Designing a minibinder against a Burkholderiaceae nucleotide modification associated domain

The chemical problem at this site is to cover scattered nonpolar patches while accommodating the lysines, arginines and polar loop backbone around them. The target is a nucleotide modification associated domain-containing protein from Burkholderiaceae, and the binder is a helical protein of 64 residues. Nothing here has been assayed: the structures and all effects on binding are a model's predictions.

Target sequence: MNRIWRYVLATDAGMAPCVDNNMLTLSCCKPMIRKHAIPGDWVIAFAPKQYGIGRVAYVGQISEVLSLGEYEKRFRGRRDAIYRAKPGAMGEELVPLRKDYHEDGKSRARDRSGKNALIFEPFWYWGGTGIPARGEIADLAHYFVGQTTKRSTDETIAQLKEWVHMVTKPGIHGHPRTPLPRKRC

Starting binder: MLTPEEEALLKILEYIVKHGTADEAMEMIFILVNEKGFSAEIIHAFFKKNRDQIAQEVLDDYEN

A model of the two together, with the target as the first chain:
């Protein structure tokens, strides 16, 4: 049974999610979604409340789930492919590739704890300030904490699908709001 | 009103934010919310009461 994951996209700087090359991916930050989501699951990311409650930054359906190492191998050079797998004494190790983003141990541990990168198809990306939603979709912005699948039902999924297809075509309709922070997700 | 089981689970979370890691705390909160049915209000109340560094790290991830 497919689920809807909800979270707040506080920082939209082109890294988590990344929209380079007309692809929506999530490969760092948000370890609970990345760790537990499966192909077919939906993600709805809300803009922070300062831009208006119920504003949606992106929606996507997960088409693939890859380990961080396989993600980097497949998408070398992609901005958010920042951990390379190599053999180590204790099995596979993930070597960080960037010095300008998530250079600290805490950020790297959080990224690695999510285990996986997510690839979305189809997706709708509007940007970090989002677009307004109404009714049942806007109601999903209320009364949740963290990264959650609470209130996932077949009816809610059908409503989400109807809403996104009515609003715009799939694809990129905006751009990241802020410059890349060094440590923040 | 919390059941004895729910109170015990929150005590485990309290232990994790004092002695564990942020990753362990996030996993526990995920279980509480998504498997045990804890409301967002109970979790927010937990963060108001427990201001440990690990709890703040988790809250920063959730609100950012």
């Amino acid at each position: 049974m497919n689920r809807i994951w909800r979270y707040v996209l506080a920082t939209d700087a082109g890294m988590a999610p990344c929209v380079d090359n007309n692809m929506l991916t999530l490969s760092c930050c948000k370890p609970m979604i990345r760790k537990h989501a499966i192909p077919g699951d939906w993600v709805i990311a809300f803009a922070p409340k300062q831009y208006g409650i119920g504003r949606v930054a992106y929606v996507g359906q997960i088409s693939e789930v890859l380990s961080l190492g396989e993600y980097e191998k497949r998408f070398r050079g992609r901005r958010d492919a920042i951990y390379r797998a190599k053999p180590g004494a204790m099995g596979e190790e993930l070597v960080p590739l960037r010095k300008d983003y998530h250079e600290d141990g805490k950020s790297r541990a959080r990224d690695r704890s999510g285990k996986n990168a997510l690839i979305f198809e189809p997706f709708w990306y509007w940007g970090g300030t989002g677009i307004p939603a109404r009714g049942e979709i806007a109601d999903l912005a209320h009364y949740f904490v963290g990264q959650t699948t609470k209130r996932s039902t077949d009816e809610t999924i059908a409503q989400l699908k109807e809403w996104v297809h009515m609003v715009t075509k799939p694809g990129i309709h905006g751009h990241p709001r802020t410059p890349l922070p060094r440590k923040r997700c | 009103m919390l059941t004895p089981e729910e109170e015990a689970l929150l005590k485990i979370l309290e232990y994790i934010v004092k002695h564990g890691t942020a990753d362990e705390a996030m996993e526990m909160i995920f279980i509480l919310v998504n498997e045990k049915g804890f409301s967002a209000e109970i979790i927010h109340a937990f963060f108001k009461k427990n201001r440990d560094q690990i709890a703040q790290e988790v809250l920063d991830d959730y609100e950012n």

Initially, binder helix 2 sets F30 against target W5, M32 and H36, and its N34 hydrogen bonds to target T148 and T149. Helix 3 covers target V145, while acidic residues on helix 4 meet target K106 and R110. Each variant is made from the reference, the best design so far, and compared with it.

1. H44A sends computed binding sharply down. The histidine, on binder helix 3, rests against target V145, and with alanine the binder has no reliable placement. The likely reading is that a methyl group is too short to cover the valine.

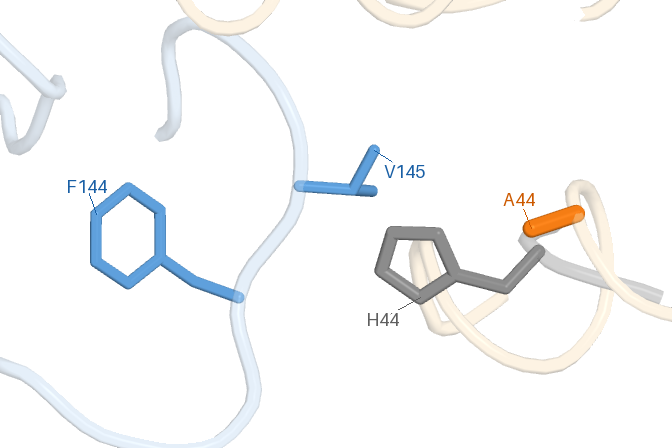
H44A laid onto the earlier design's pose, with the old side chain in gray, the new one in orange, and target F144 and V145 in blue. Each close-up shows one of several predicted models, with close polar atoms joined by dashes; some don't hold up in repeat predictions, and the text doesn't count them.

2. With I43Q, the modelled interaction gets weaker. Binder I43 also lies against target V145, and glutamine offers a polar amide to a side chain that is all hydrocarbon. That mismatch is a plausible cause, though the variant's pose is too uncertain to read new contacts from.

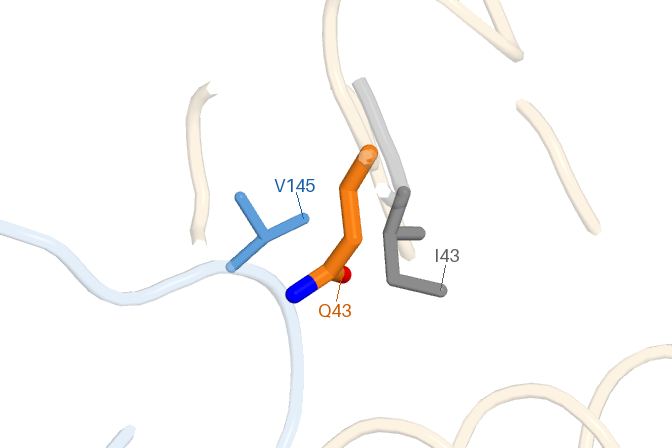
I43Q beside target V145.

3. The combination D23A, I43E and E63T scores far below the reference. Binder D23 normally hydrogen bonds to target S113, I43 covers target V145, and E63, near the C terminus, only grazes target A10. No dependable complex emerges. A carboxylate beside the valine could be costly, but so could removing the hydrogen bond, and the mutations cannot be separated.

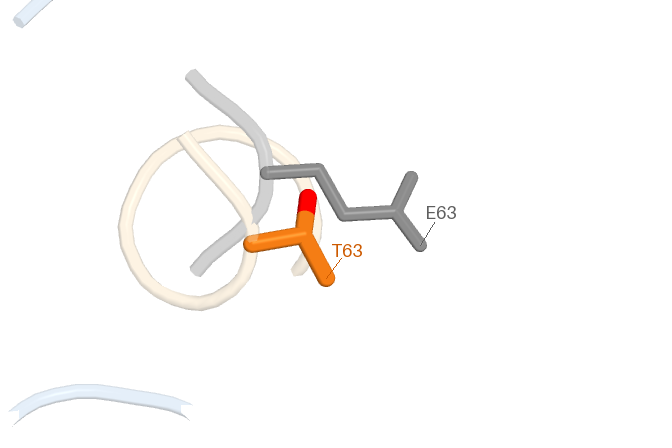
E63T laid onto the earlier design's pose, with no target residue near enough to draw.

4. Computed binding goes down with M26W, I43W and Q53Y together. In the reference, binder M26 fits against target P31 and R110, I43 meets target V145, and Q53 hardly reaches target K106. The variant cannot be placed with confidence. Its large rings may crowd the interface, although no single one can be blamed.

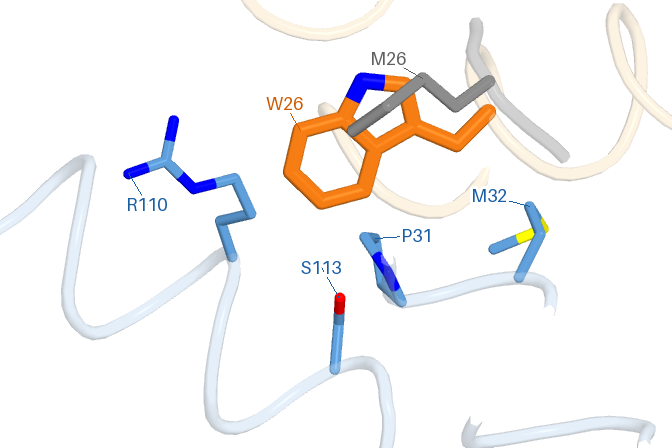
M26W with target P31, M32, R110 and S113.

5. D61E makes the modelled interaction stronger and becomes the reference. On binder helix 4, the aspartate already has a salt bridge to target R110 and a hydrogen bond to target Q147. Glutamate keeps both, adds a salt bridge to target K30, and lies against K30 and P31. Its extra methylene apparently lets one carboxylate reach both basic residues. Binder D60 and D23 also gain salt bridges, to target R110 and K35 respectively, while binder E57 loses its bridge to target K106.

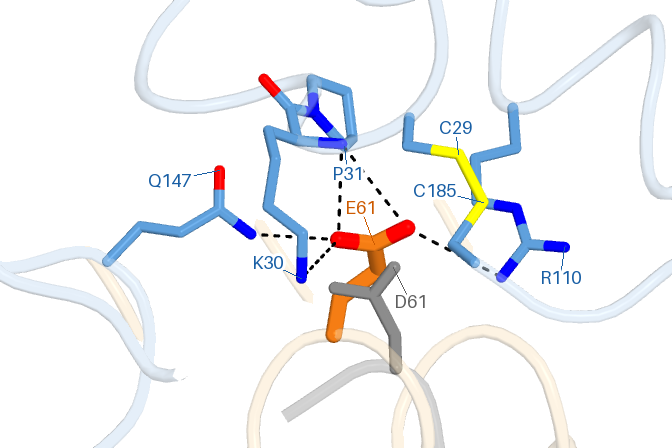
D61E among target C29, K30, P31, R110, Q147 and C185.

6. A variant carrying L32A, K36P and Q53D scores below the reference. None of the original side chains holds a steady contact with the target, and the new proline only brushes target K150. The backbones of binder V33 and E35 gain hydrogen bonds to that lysine, but V33 stops packing against it and binder D23 loses its bridge to target K35. Alanine or aspartate might also weaken the binder's own fold.

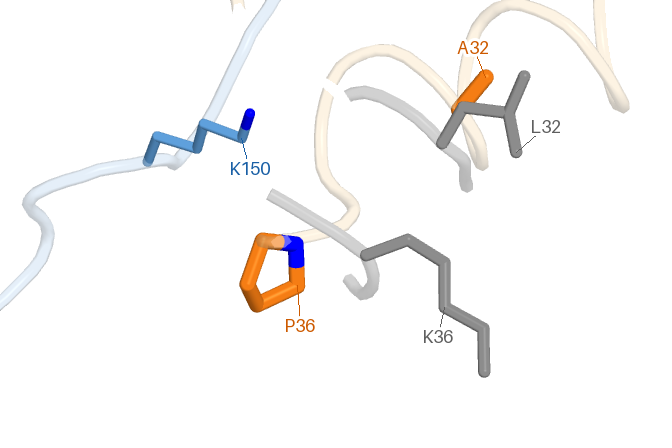
K36P and L32A with target K150, the old binder laid onto the new pose.

7. A25I makes the modelled interaction much weaker. Neither residue at this helix 2 position steadily touches the target, yet binder E57 comes away from target K106 and R110, and the backbone of binder E61 loses its hydrogen bond to target Q147. A bulky, branched side chain may disturb the packing within the bundle and so displace helix 4.

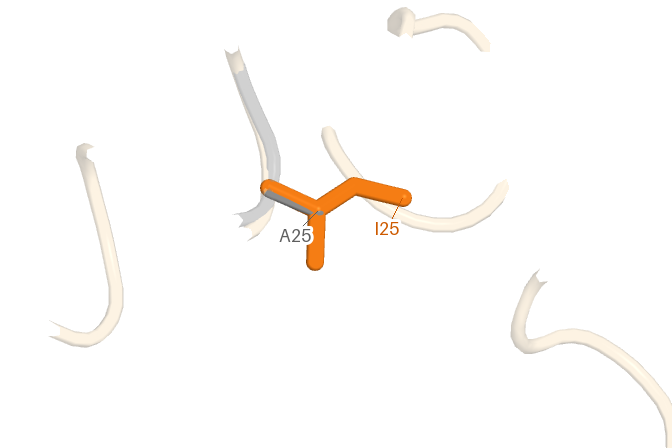
A25I, with no target residue within drawing range.

8. After E35K, computed binding goes down. This binder loop position has no lasting target contact with either side chain. Elsewhere, binder D23 switches its salt bridge from target K35 to R110, and binder M26 leaves target P31. Turning an acid into a base may be unfavorable near so basic a surface, but no direct repulsion is seen.

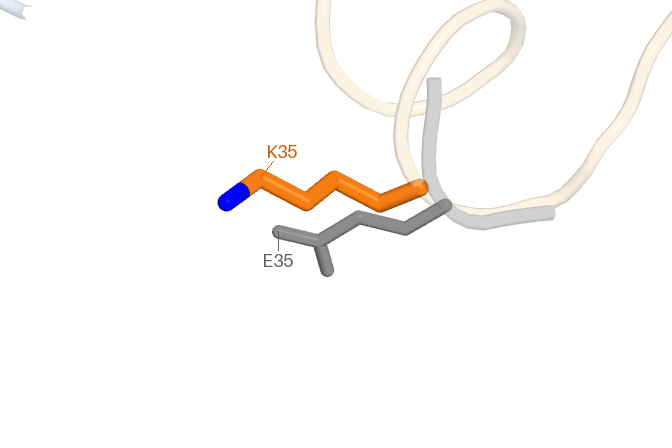
E35K on the binder, with no target residue close enough to show.

9. K48E scores far below the reference. Neither side chain at this helix 3 position engages the target, but the pose shifts: binder M26 loses target P31, D23 moves from target K35 to R110, and binder I29 arrives at target V145. The contacts do not explain the shift. Evidently extra negative charge is not always favored.

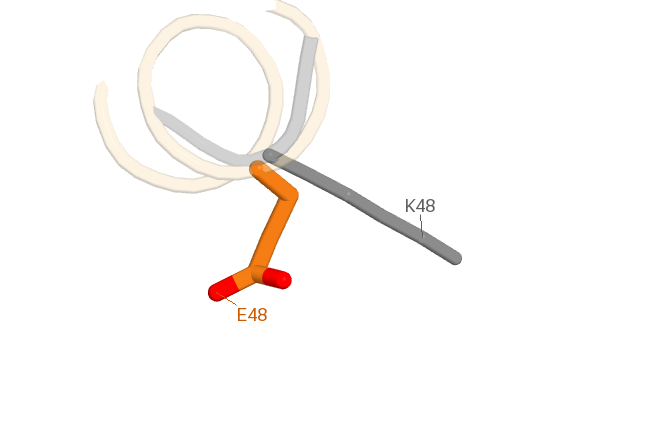
K48E with the old binder laid onto the new pose and no target residue in range.

10. With E24Q, K36P and H44K, computed binding goes up, and all three pass into the reference. Binder K44 still covers target V145, presumably with the methylene chain that alanine lacks. Binder Q24 stays clear of the target, and P36 just reaches target K150. The backbones of binder V33 and E35 hydrogen bond to that lysine, as in variant 6, suggesting that proline shapes the loop for it. That variant scores below its own reference, however, and no mutation here earns the credit alone. Meanwhile binder M26 trades target P31 and M32 for R110, and binder E27 loses its hydrogen bond to target H36.

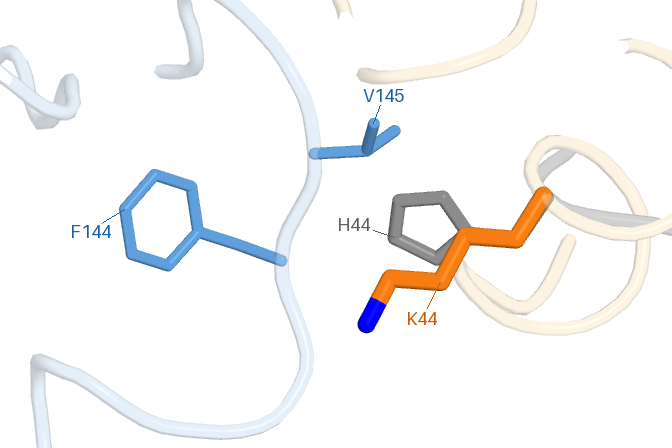
H44K beside target F144 and V145.

11. The modelled interaction gets stronger with A55P, which is carried forward. The position lies in the binder loop before helix 4, without a steady target contact. Binder M26 nevertheless regains target P31 and M32, and binder N34 adds a hydrogen bond to the backbone of target Q147. Proline restricts backbone rotation, so it may hold the helices in a better arrangement.

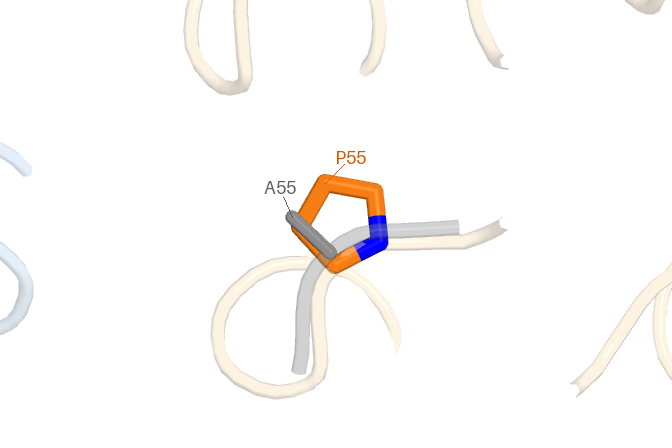
A55P, with no target residue near enough to appear.

12. E61I brings computed binding far down. The binder's glutamate bridges target K30 and R110 and also touches target C29, P31 and C185. Isoleucine retains only the packing against P31 and R110, and binder M26 loses its contacts too. A new salt bridge from binder D60 to target R184 does not compensate. This pocket seems to need charge as well as bulk.

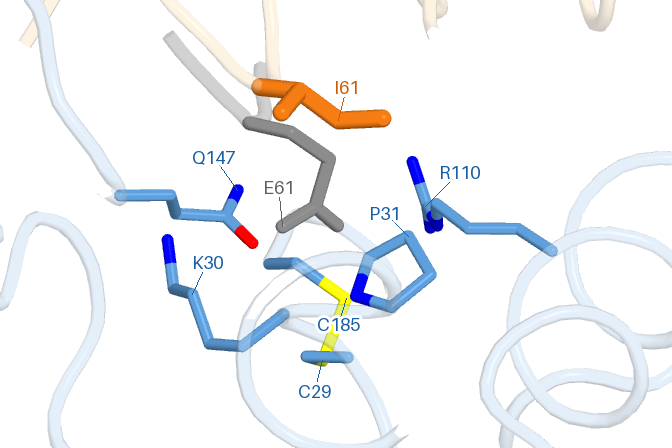
E61I among target C29, K30, P31, R110, Q147 and C185.

13. Together, A40E, K44E and Y62V make the modelled interaction much weaker. Binder residue 40 leaves target F144 to pair with target R6 and touch K150, while residue 44 moves from target V145 to Y143. Binder V62 keeps target V145 and G146, adding a backbone hydrogen bond to the latter, but loses target Q147. The acids may pull helix 3 off its nonpolar patch, though losing the tyrosine ring could matter as much.

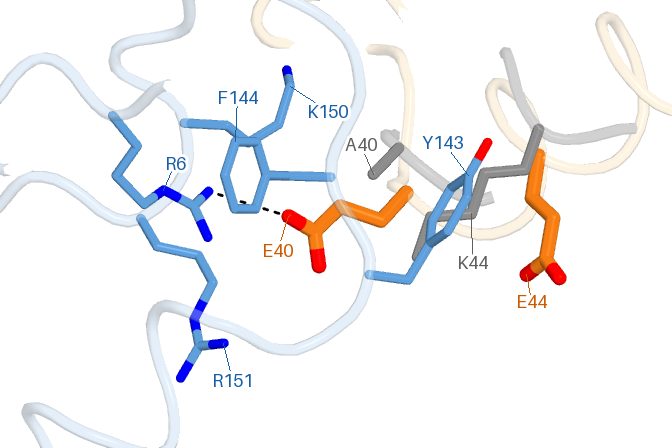
A40E and K44E with target R6, Y143, F144, K150 and R151, the old binder laid onto the new pose.

14. N34D scores below the reference. At the end of binder helix 2, aspartate preserves the hydrogen bonds to target T148 and T149 but not the one to the backbone of target Q147. The two side chains are nearly the same shape, so the missing amide donor or the added charge is the likely cause. Binder F47 also loses contact with target V145.

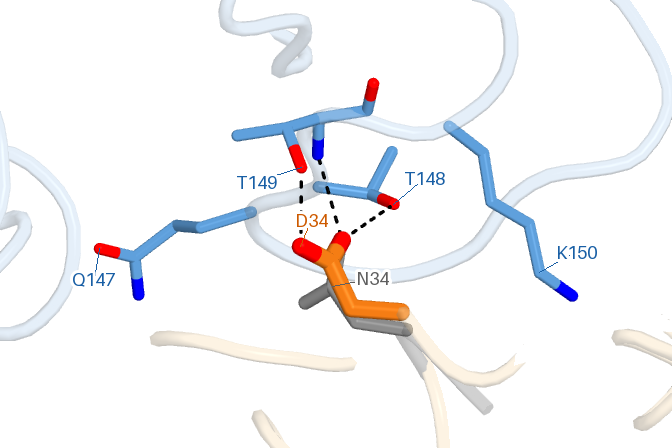
N34D with target Q147, T148, T149 and K150.

15. Q53M leaves computed binding about the same, and the reference keeps its glutamine. Neither side chain at this helix 3 position makes a persistent target contact, which fits the indifference to a swap from polar to nonpolar.

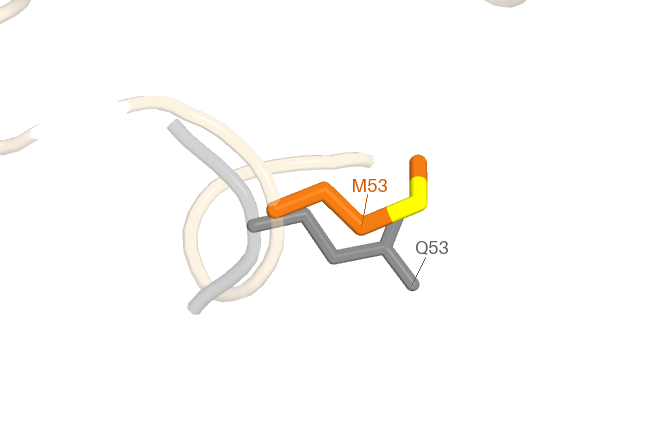
Q53M, with no target residue close enough to draw.

16. With N34R, computed binding goes steeply down. Of the asparagine's hydrogen bonds to target Q147, T148 and T149, arginine keeps only a link to T149, and it brings its positive charge close to target R3. Binder V33 also loses its backbone bond to target K150. Excess length and charge repulsion probably both contribute.

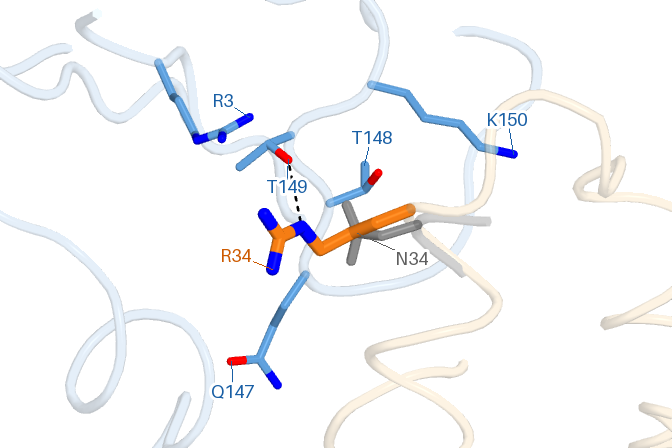
N34R with target R3, Q147, T148, T149 and K150.

17. E61K scores far below the reference. It puts a positive charge where the binder's glutamate pairs with target K30 and R110, and no trustworthy pose results. Repulsion is the natural inference, consistent with the preference for an acid over isoleucine here.

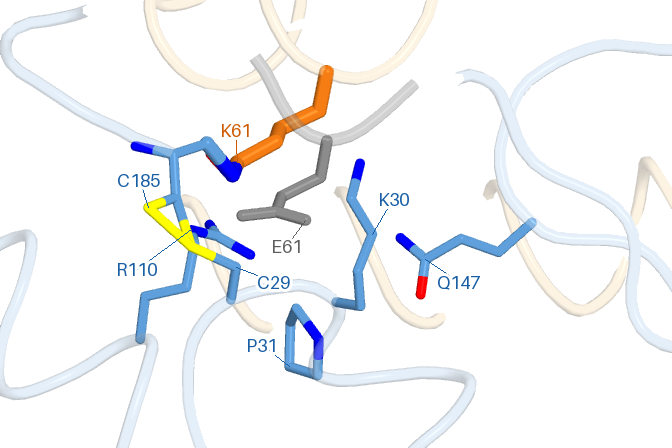
E61K among target C29, K30, P31, R110, Q147 and C185.

18. The modelled interaction is much weaker with F30V, K44E and E57N. In the reference, binder F30 sits against target W5, M32 and H36, K44 covers target V145, and E57 lies along target K106 and R110. The variant's placement is unresolved. Removing the aromatic ring could leave a gap, but all three contacting helices change at once, so the cause stays open.

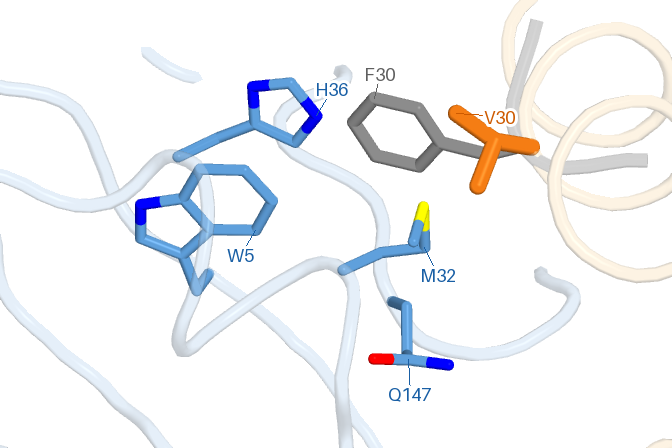
F30V laid onto the earlier design's pose, with target W5, M32, H36 and Q147.

The best design overall is variant 11, which carries E24Q, K36P, H44K, A55P and D61E. Its computed binding is far above that of the starting design, and its interface is predicted with confidence.

Final binder: MLTPEEEALLKILEYIVKHGTADQAMEMIFILVNEPGFSAEIIKAFFKKNRDQIPQEVLDEYEN

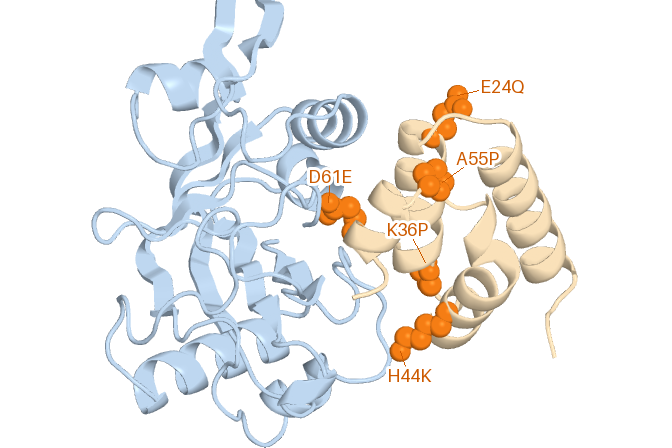
The whole final complex, with the target in pale blue, the binder in pale orange, and side chains that differ from the start as orange spheres.

The predictions favor a glutamate at binder position 61, long enough to pair with both target K30 and R110, with binder E57 and D60 alongside. At position 34 they favor asparagine, a compact amide that can donate and accept hydrogen bonds along target Q147 to T149. Target V145 is best covered by hydrocarbon, supplied here by binder V33, I43, F47, Y62 and probably the stem of K44. Binder M26 and F30 cover the surface around target W5, P31 and M32, though neither is tested alone. Behind the interface, the favored binder has a small residue at 25, lysine at 48 and proline at 55; proline at 36 is supported only in combination.

The predictions argue against a nonpolar or positive residue at binder position 61, either charge at 34, a polar residue at 43, and truncation at 44, where glutamate is also suspect. They also caution against added bulk at 25 and charge reversals at 35 or 48, which lower computed binding even though those side chains make no steady contact with the target.